# Binding a Diguanylate Cyclase: Problems in Minibinder Design

The target is a diguanylate cyclase from *Pseudomonas*, and the binder is a 71-residue minibinder.

Target sequence: MALLMLDIDRFKLINDNWGHSTGDEVLKHLATLCSALVRPQDLMARYGGEEFCVLMPGIGIEQASVMAETLRAAVAQSVCLPNPQTMLSTAPSPEVRLTISIGVAELLQDDCHSLEELVARADRRLYAAKQNGRNQVVADDALVAMRQT

Starting binder sequence: MSYFFNIIKLWEMIKKYNPELYEKYKDLFEEILKKGGSATKEEFLELIKAYFEQFEYFEEHPEEYEEFLKQ

The predicted pose of the binder on its target:
């Protein structure tokens, strides 16, 4: 059983530049796009303000990482077209382009002793993806501590 | 409902195939649905538990799993 933890890169800047109504449309865009790409048995849920989780039964870390990269690439290539009547008059563009960062963990292959540990491991890898420059997937603890300088 | 359409499917799946599990988690699902599918950390952990229990059931009942996937 694999878990993906996703976060919208620089979501505060989207809200600051387009307004919170546009930020809500970006959240809906992400949810719609990702939900169309995951399997019927996968569970996608919102976890906090701009974080999402995908629970994937019956697959290992390698297959989960392929799905995570599929989601990342699809979001990076997508364009959100929010309602122009509700965005800030100072918005930089009528279109919003975004990326996501993803942490991936698997219950057995990562030797998790609880669901809390599964979530914590995926969350830690999500943090590493952000620290390593965003717009990427981290599925291995070897990447969590790579950049020291 | 736009954030969490899969939660409605999960809710309906559990209700149909595992009524005991449905009774255990129904207040959780209703609370999440009332919030438009937003979950706290604690609610999300409980949602993962419900999901794990339901898929253990499906491992033992492959015909019902096939039926679910065709929806």
């Amino acid at each position: 059983m694999a878990l993906l933890m996703l976060d919208i890169d620089r979501f505060k800047l989207i809200n600051d530049n387009w307004g919170h109504s546009t930020g809500d449309e970006v959240l809906k865009h992400l949810a719609t796009l990702c939900s169309a790409l995951v399997r019927p048995q996968d569970l996608m849920a919102r976890y906090g303000g701009e974080e999402f989780c995908v629970l994937m039964p019956g697959i290992g870390i390698e297959q989960a990482s392929v799905m995570a990269e599929t989601l990342r690439a699809a979001v990076a290539q997508s364009v959100c077209l929010p309602n122009p009547q509700t965005m800030l008059s100072t918005a930089p563009s009528p279109e919003v382009r975004l990326t996501i960062s993803i942490g991936v963990a698997e219950l057995l292959q990562d030797d998790c002793h609880s669901l809390e540990e599964l979530v914590a491991r995926a969350d830690r890898r999500l943090y590493a993806a952000k620290q390593n420059g965003r717009n990427q997937v981290v599925a291995d603890d070897a990447l969590v501590a790579m950049r020291q300088t | 409902m736009s954030y969490f359409f899969n939660i409605i499917k999960l809710w309906e799946m559990i209700k149909k195939y595992n009524p005991e599990l449905y009774e255990k988690y129904k207040d959780l699902f209703e609370e999440i649905l009332k919030k438009g599918g937003s979950a706290t950390k604690e609610e999300f952990l409980e949602l993962i538990k419900a999901y794990f229990e339901q898929f253990e059931y499906f491992e033992e009942h492959p015909e019902e799993y096939e039926e679910f996937l065709k929806q």

The structures and the binding outcomes below are all computed predictions; none has been measured.

## 1. Methionine in place of Tyr3

**Problem.** The starting design is the first incumbent. Tyr3 lies near the start of the binder's helix 1. What happens to binding in the mutant with methionine in place of Tyr3?

**Solution.** It likely stays put, so the starting design remains the incumbent. Tyr3 packs on the target's Leu27 and Lys28. Met3 leaves both and packs instead on the target's Ala31, Arg46 and Phe52, while the binder's Asn6 picks up the target's Met44. Methionine is flexible and greasy, which may let it trade one set of neighbors for another at little cost.

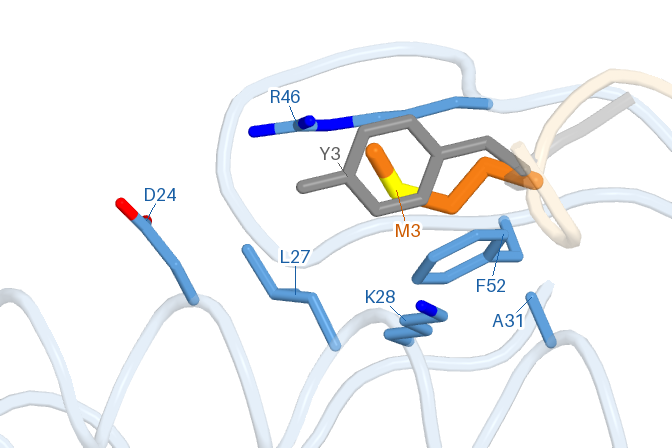
Methionine in place of the binder's Tyr3, near the target's Leu27, Lys28, Ala31, Arg46 and Phe52; the old side chain is gray, the new one orange and the target's residues blue. Dashes in these pictures mark polar contacts in a single prediction; the text goes by what most predictions agree on, which may be fewer bonds.

## 2. Phenylalanine in place of Ile7, leucine in place of Phe68

**Problem.** Ile7 is in helix 1 and Phe68 in helix 4, near the end of the chain. Does this pair of mutations impair binding of the binder to the target?

**Solution.** Yes, binding is predicted to be impaired, and the incumbent stays. Before the change, Ile7 makes only slight contact with the target's Leu43, Met44 and Ala45, and Phe68 packs on the target's Gln41. The model gives no reliable placement for the mutant, so its contacts cannot explain the loss. The bulk of phenylalanine at position 7 may be hard to accommodate, but the two mutations are not separated here.

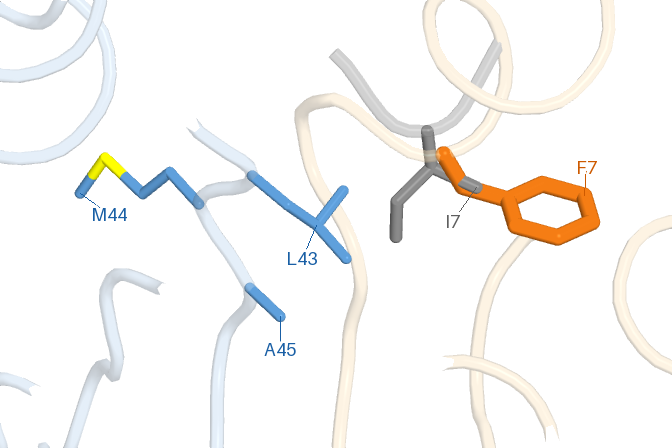
Phenylalanine in place of the binder's Ile7, with the target's Leu43, Met44 and Ala45.

## 3. Valine in place of Ile7, leucine in place of Ile48

**Problem.** Ile7 comes up again, now with a smaller replacement, alongside Ile48 in helix 3. Does this double mutation compromise recognition of the target?

**Solution.** No, recognition is predicted to be essentially unaffected, and the incumbent stays. Val7 loses the slight contacts of Ile7. Ile48 packs on the target's Leu55 and Leu115, of which Leu48 keeps only Leu55. The binder's Phe44 also lets go of the target's Ala45. All the side chains exchanged are greasy and similar in size, which may be why these small losses cost little.

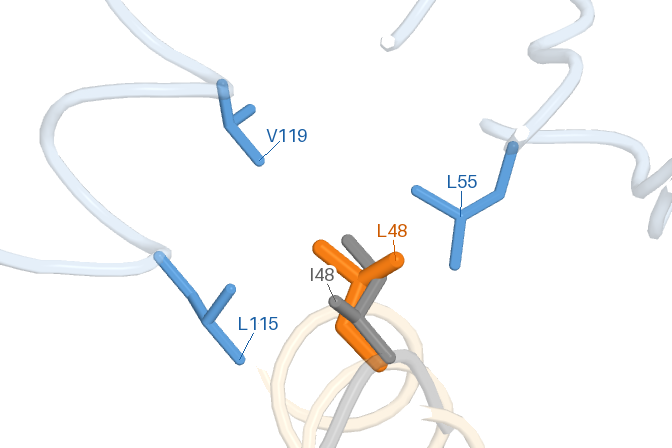
Leucine in place of the binder's Ile48, with the target's Leu55, Leu115 and Val119.

## 4. Aspartate in place of Ser2, phenylalanine in place of Tyr51

**Problem.** Ser2 sits at the start of helix 1, and Tyr51 is in helix 3. After both mutations, how well does this binder bind?

**Solution.** Probably about as well as before, so the incumbent is unchanged. Tyr51 packs on the target's Met1, Leu43, Leu55 and Pro57, and its side chain hydrogen-bonds to the backbone of the target's Gln41. Phe51 keeps all the packing and loses the hydrogen bond, since it has no hydroxyl. Asp2 gives up a slight contact with the target's Lys28. The packing at position 51 may matter more than that one hydrogen bond.

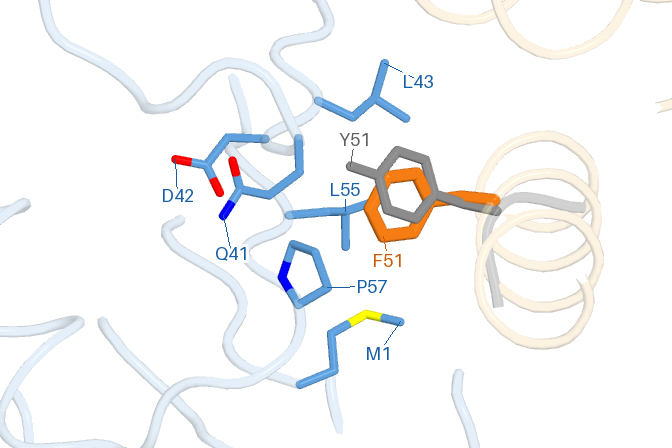
Phenylalanine in place of the binder's Tyr51, with the target's Met1, Gln41, Asp42, Leu43, Leu55 and Pro57.

## 5. Glutamine in place of Asn6, histidine in place of Tyr51

**Problem.** Asn6 is in helix 1, and Tyr51 in helix 3 is replaced again, this time by a smaller ring that can hydrogen-bond. What happens to binding in this double mutant?

**Solution.** It likely goes up, and the mutant becomes the incumbent. The side chain of Asn6 hydrogen-bonds to the backbone of the target's Asp42; that of Gln6 reaches the backbone of the target's Ser35 instead and packs on that residue. His51 keeps the hydrogen bond to the backbone of Gln41 and the packing on Leu43, Leu55 and Pro57, losing only Met1. Elsewhere, the binder's Tyr3 exchanges the target's Leu27 for Met44, Phe44 exchanges Ala45 for Val119, and Phe68 adds Pro40. Histidine may suit this spot by being both aromatic and polar, though the gain belongs to the pair.

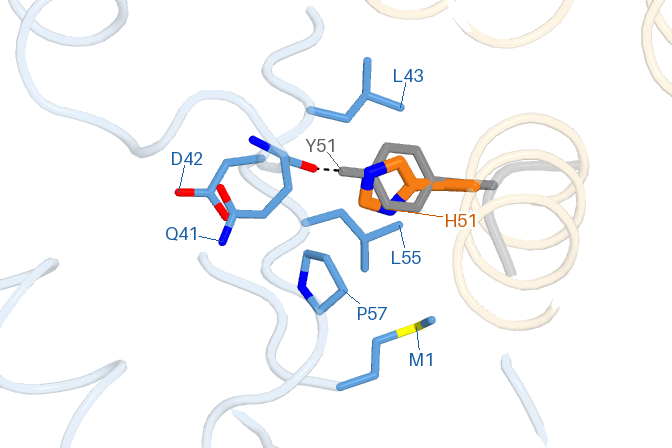
Histidine in place of the binder's Tyr51, with the target's Met1, Gln41, Asp42, Leu43, Leu55 and Pro57.

## 6. Methionine in place of Tyr3, lysine in place of Glu42

**Problem.** The mutation at Tyr3 returns on the new incumbent, joined by a charge reversal at Glu42 in helix 3. Does the pair impair binding of the binder to the target?

**Solution.** Yes, binding is predicted to be impaired, and by a large margin; the incumbent stays. In the incumbent, Tyr3 packs on the target's Ala31, Met44 and Phe52, and its backbone hydrogen-bonds to Ser35. Glu42 has no lasting contact with the target. The mutant's placement is too uncertain to read, so the contacts leave the size of the drop unexplained.

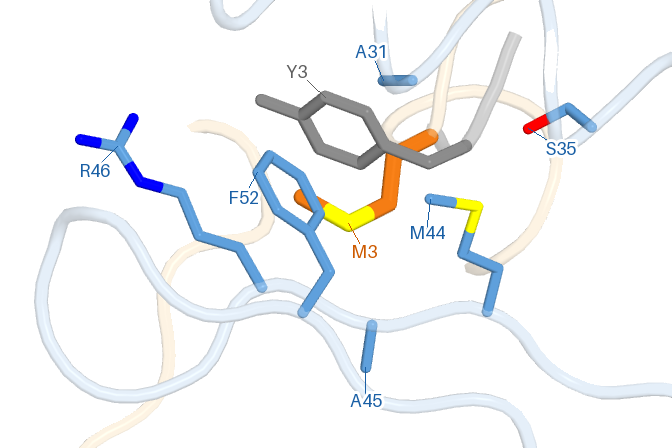
Methionine in place of the binder's Tyr3, with the target's Ala31, Ser35, Met44, Ala45, Arg46 and Phe52.

## 7. Asparagine in place of Ser38, leucine in place of Ile48

**Problem.** Ser38 is in the loop before helix 3, and Ile48 is in that helix. Does this double mutation compromise recognition of the target?

**Solution.** Yes, recognition is predicted to be compromised, and the incumbent stays. Leu48 keeps the contacts of Ile48 with the target's Leu55 and Leu115. The losses are in the loop: Ser38 packs on the target's Arg46, whereas Asn38 makes only faint contact with Arg46 and Gly49, and the backbone hydrogen bond between the binder's Ala39 and Arg46 disappears. The larger asparagine may disturb the loop, although the pair is tested only together.

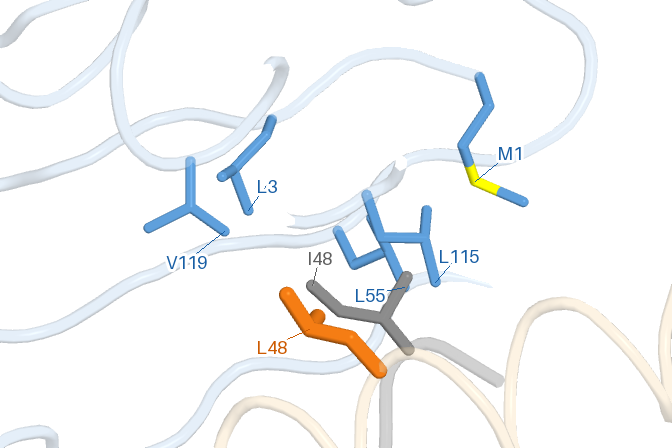
Leucine in place of the binder's Ile48, with the target's Met1, Leu3, Leu55, Leu115 and Val119.

## 8. Proline in place of Ala39, alanine in place of Phe44

**Problem.** Ala39 is in the same loop, and Phe44 is in helix 3. After both mutations, how well does this binder bind?

**Solution.** Probably better than before, and the mutant becomes the incumbent. Pro39 loses the backbone hydrogen bond to the target's Arg46 but packs on that residue. Phe44 packs on the target's Leu3, Tyr47, Cys53 and Val119; Ala44 keeps only Tyr47. Meanwhile the binder's Lys41 and Lys49 form salt bridges with the target's Glu51 and Glu116. Ile48 exchanges Leu115 for Cys53, Tyr3 loses Met44 and Leu47 loses Leu43. The new charge pairs may outweigh the lost packing, but neither mutation can be credited alone.

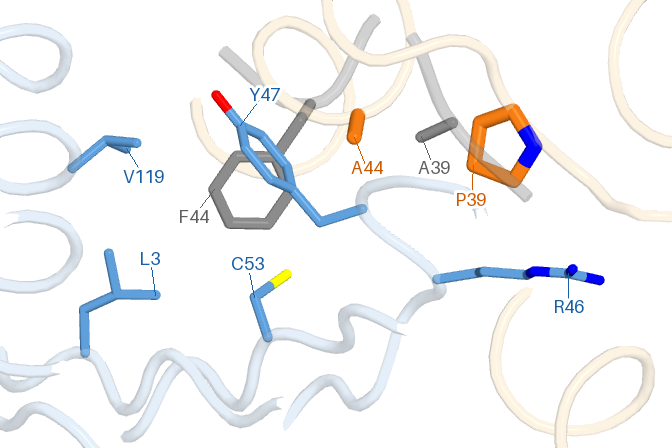
Alanine in place of Phe44 and proline in place of Ala39 in the binder, with the target's Leu3, Arg46, Tyr47, Cys53 and Val119.

## 9. Histidine in place of Lys49

**Problem.** Lys49 is in helix 3 and now pairs with an acidic residue of the target. What happens to binding in the mutant with histidine in place of Lys49?

**Solution.** It likely goes up, and the mutant becomes the incumbent. Lys49 packs on the target's Leu115 and forms a salt bridge with Glu116. His49 keeps the packing and makes a hydrogen bond to Glu116 instead. The binder's Ile48 regains Leu115, while Tyr3 loses Arg46. A flat, polar ring may serve a greasy neighbor and an acidic one together, though such small changes in contact explain the gain only in part.

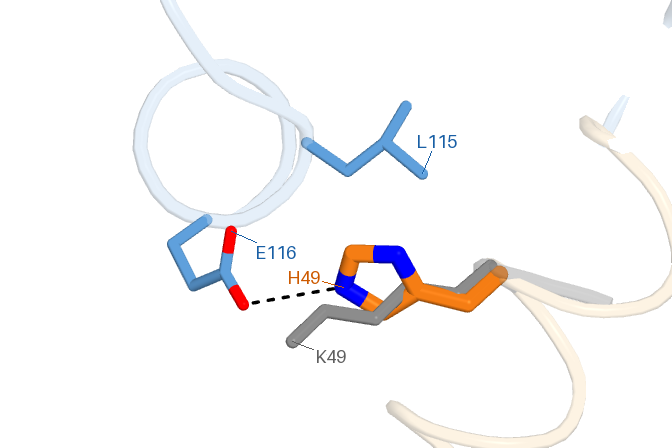
Histidine in place of the binder's Lys49, with the target's Leu115 and Glu116.

## 10. Leucine in place of Gln6, tyrosine in place of Phe52

**Problem.** Gln6 is in helix 1 and Phe52 in helix 3. Does this double mutation impair binding of the binder to the target?

**Solution.** Yes, binding is predicted to be impaired, and severely; the incumbent stays. In the incumbent, Gln6 packs on the target's Met44, and Phe52 packs on Met1, Leu107 and Leu115. No trustworthy arrangement emerges for the mutant, so there are no new contacts to compare. Tyrosine's hydroxyl may be unwelcome among those greasy residues, but the blame cannot be divided between the two mutations.

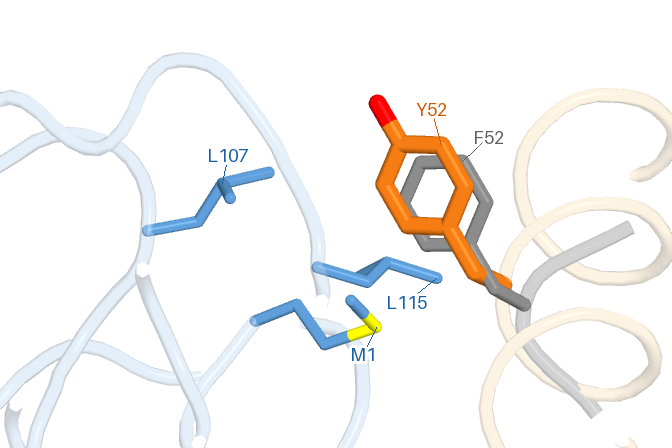
Tyrosine in place of the binder's Phe52, with the target's Met1, Leu107 and Leu115.

## 11. Histidine in place of Gln6, valine in place of Leu10

**Problem.** Both residues are in helix 1. Does this double mutation compromise recognition of the target?

**Solution.** No, recognition is predicted to be about the same, and the incumbent stays. His6 packs on the target's Met44 as Gln6 does, and Val10 packs on Leu43 as Leu10 does. Each replacement broadly keeps the character of the original, polar at position 6 and greasy at position 10, which fits the flat result.

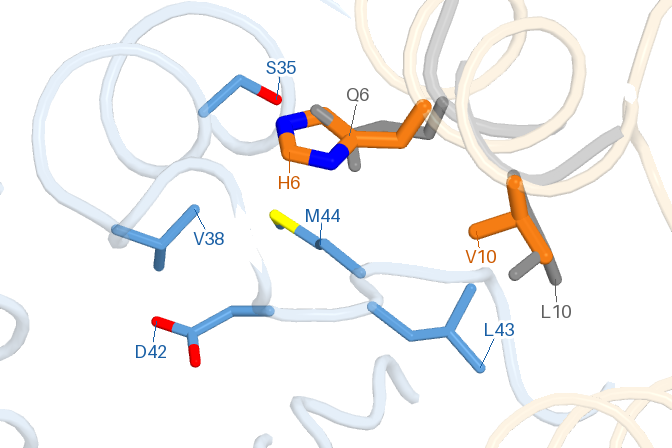
Histidine in place of Gln6 and valine in place of Leu10 in the binder, with the target's Ser35, Val38, Asp42, Leu43 and Met44.

## 12. Leucine in place of Ile48

**Problem.** The helix 3 mutation at Ile48 now appears alone. After it, how well does this binder bind?

**Solution.** Probably about as well as before, so the incumbent stays. Ile48 packs on the target's Cys53, Leu55 and Leu115; Leu48 keeps the first two and loses Leu115. In helix 1, the binder's Tyr3 gains Arg46 and Gln6 gains Ser35. Isoleucine and leucine are equally greasy and equal in size, so near-equivalence is unsurprising.

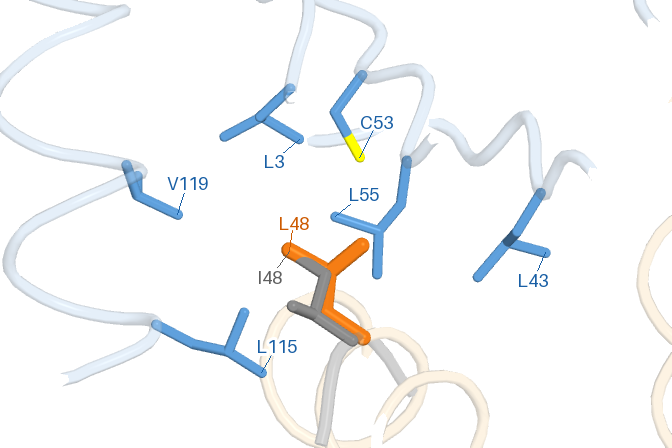
Leucine in place of the binder's Ile48, with the target's Leu3, Leu43, Cys53, Leu55, Leu115 and Val119.

## 13. Alanine in place of Phe52 and of Leu69

**Problem.** Phe52 is in helix 3 and Leu69 in helix 4, and both side chains are cut short. What happens to binding in this double mutant?

**Solution.** It likely goes down, and the incumbent stays. Phe52 packs on the target's Met1, Leu107 and Leu115, but Ala52 reaches only Met1. Leu69 packs on Gln41, and Ala69 has no lasting contact. Alanine is probably too small to fill either place, although the two losses are not weighed separately.

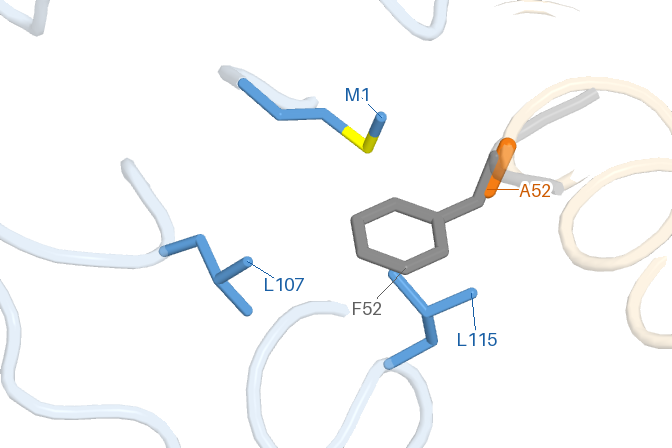
Alanine in place of the binder's Phe52, with the target's Met1, Leu107 and Leu115.

## 14. Methionine in place of Tyr3, lysine in place of Glu42

**Problem.** This is the pair from problem 6, now placed on an incumbent that also carries Pro39, Ala44 and His49. Does it impair binding of the binder to the target?

**Solution.** No, it is predicted to improve binding, and the mutant becomes the incumbent. Tyr3 packs on the target's Leu27, Ala31 and Phe52. Met3 gives up Leu27, keeps the other two and adds Met44, Ala45 and Arg46. Lys42, like Glu42, makes no lasting contact. Flexible methionine may follow this surface well, but the contacts do not show why the same pair fails in the earlier background.

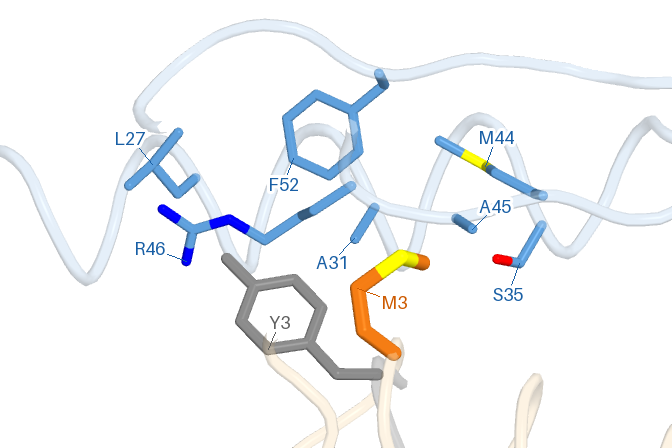
Methionine in place of the binder's Tyr3, with the target's Leu27, Ala31, Ser35, Met44, Ala45, Arg46 and Phe52.

## 15. Arginine in place of Lys41, valine in place of Ala44

**Problem.** Both residues are in helix 3, and both replacements are larger. Does this double mutation compromise recognition of the target?

**Solution.** Yes, recognition is predicted to be compromised, and the incumbent stays. Arg41 keeps the salt bridge with the target's Glu51 and the packing on Tyr47, and its side chain adds a hydrogen bond to the backbone of Tyr47, but it loses Gly48. Val44 keeps Tyr47 and adds Ala45. The cost shows elsewhere: the binder's Met3 and Pro39 both lose Arg46, and Leu45 loses Glu116. The added bulk may push these neighbors out of place.

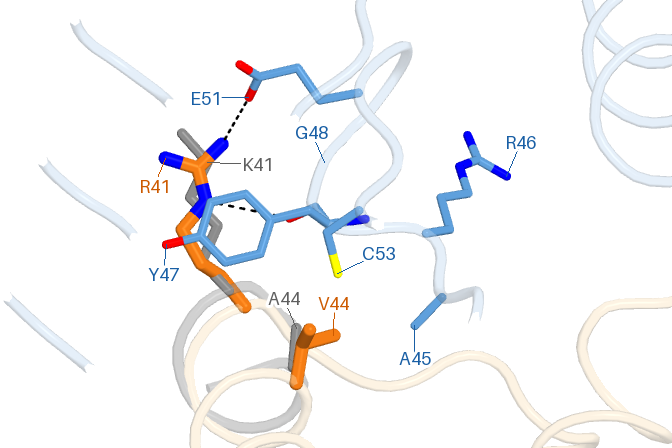
Arginine in place of Lys41 and valine in place of Ala44 in the binder, with the target's Ala45, Arg46, Tyr47, Gly48, Glu51 and Cys53.

## 16. Leucine in place of Phe52, methionine in place of Tyr65

**Problem.** Phe52 is in helix 3 and Tyr65 in helix 4. After both mutations, how well does this binder bind?

**Solution.** Probably much less well than before, so the incumbent stays. Leu52 still packs on the target's Met1 and Leu115 but loses Leu107. Met65 drops a marginal contact with Gln41. In addition, the binder's His49 loses its hydrogen bond to Glu116, and His51 loses Pro57. Leucine lacks the broad aromatic face of phenylalanine, which may matter here, though the mutations come as a pair.

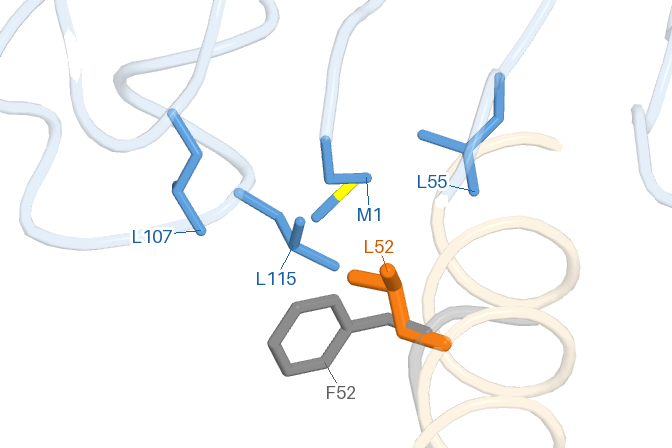
Leucine in place of the binder's Phe52, with the target's Met1, Leu55, Leu107 and Leu115.

## The best design

The overall best is the mutant from problem 14, predicted to bind far better than the starting design. It carries Met3, Gln6, Pro39, Ala44, His49 and His51, plus Lys42, which makes no lasting contact with the target.

Final binder sequence: MSMFFQIIKLWEMIKKYNPELYEKYKDLFEEILKKGGSPTKKEALELIHAHFEQFEYFEEHPEEYEEFLKQ

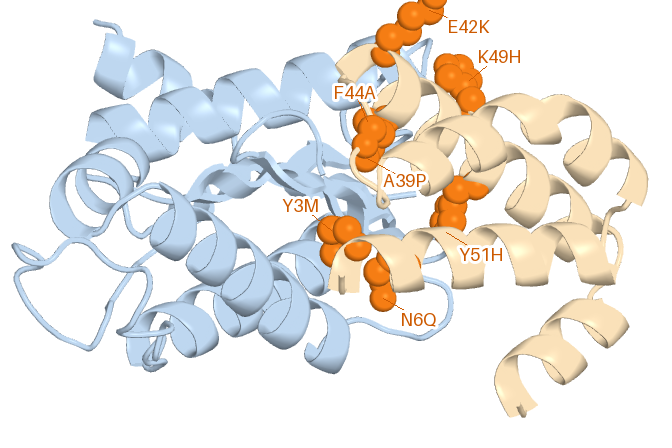
The whole final complex, with the target pale blue, the binder pale orange and the side chains that differ from the start shown as orange spheres.

## What this target wants from a binder

The predictions favor a greasy helix 3 with polar groups at chosen points. Position 52 faces the target's Met1, Leu107 and Leu115 and favors phenylalanine: tyrosine, alanine and leucine all fare worse, though each arrives with a second mutation. Position 48 needs a greasy side chain, and isoleucine and leucine serve about equally.

Position 49 favors histidine, beside the target's Leu115 and Glu116; this is the clearest single lesson, because that mutation is tested alone. Position 51 wants a ring packed on Leu43, Leu55 and Pro57, and histidine appears in the better designs. Lysine at 41, facing Glu51, and small alanine at 44 are worth keeping, since enlarging both together is predicted to hurt.

In helix 1, a greasy side chain suits position 10, and a polar one appears safer at position 6. Methionine at position 3 depends on its background, so it deserves retesting whenever the surroundings change. In the loop, proline at 39 belongs to a successful pair, while asparagine at 38 belongs to a failed one. The predictions advise against trimming Phe52, adding bulk at position 7 or crowding the contacts around the target's Arg46.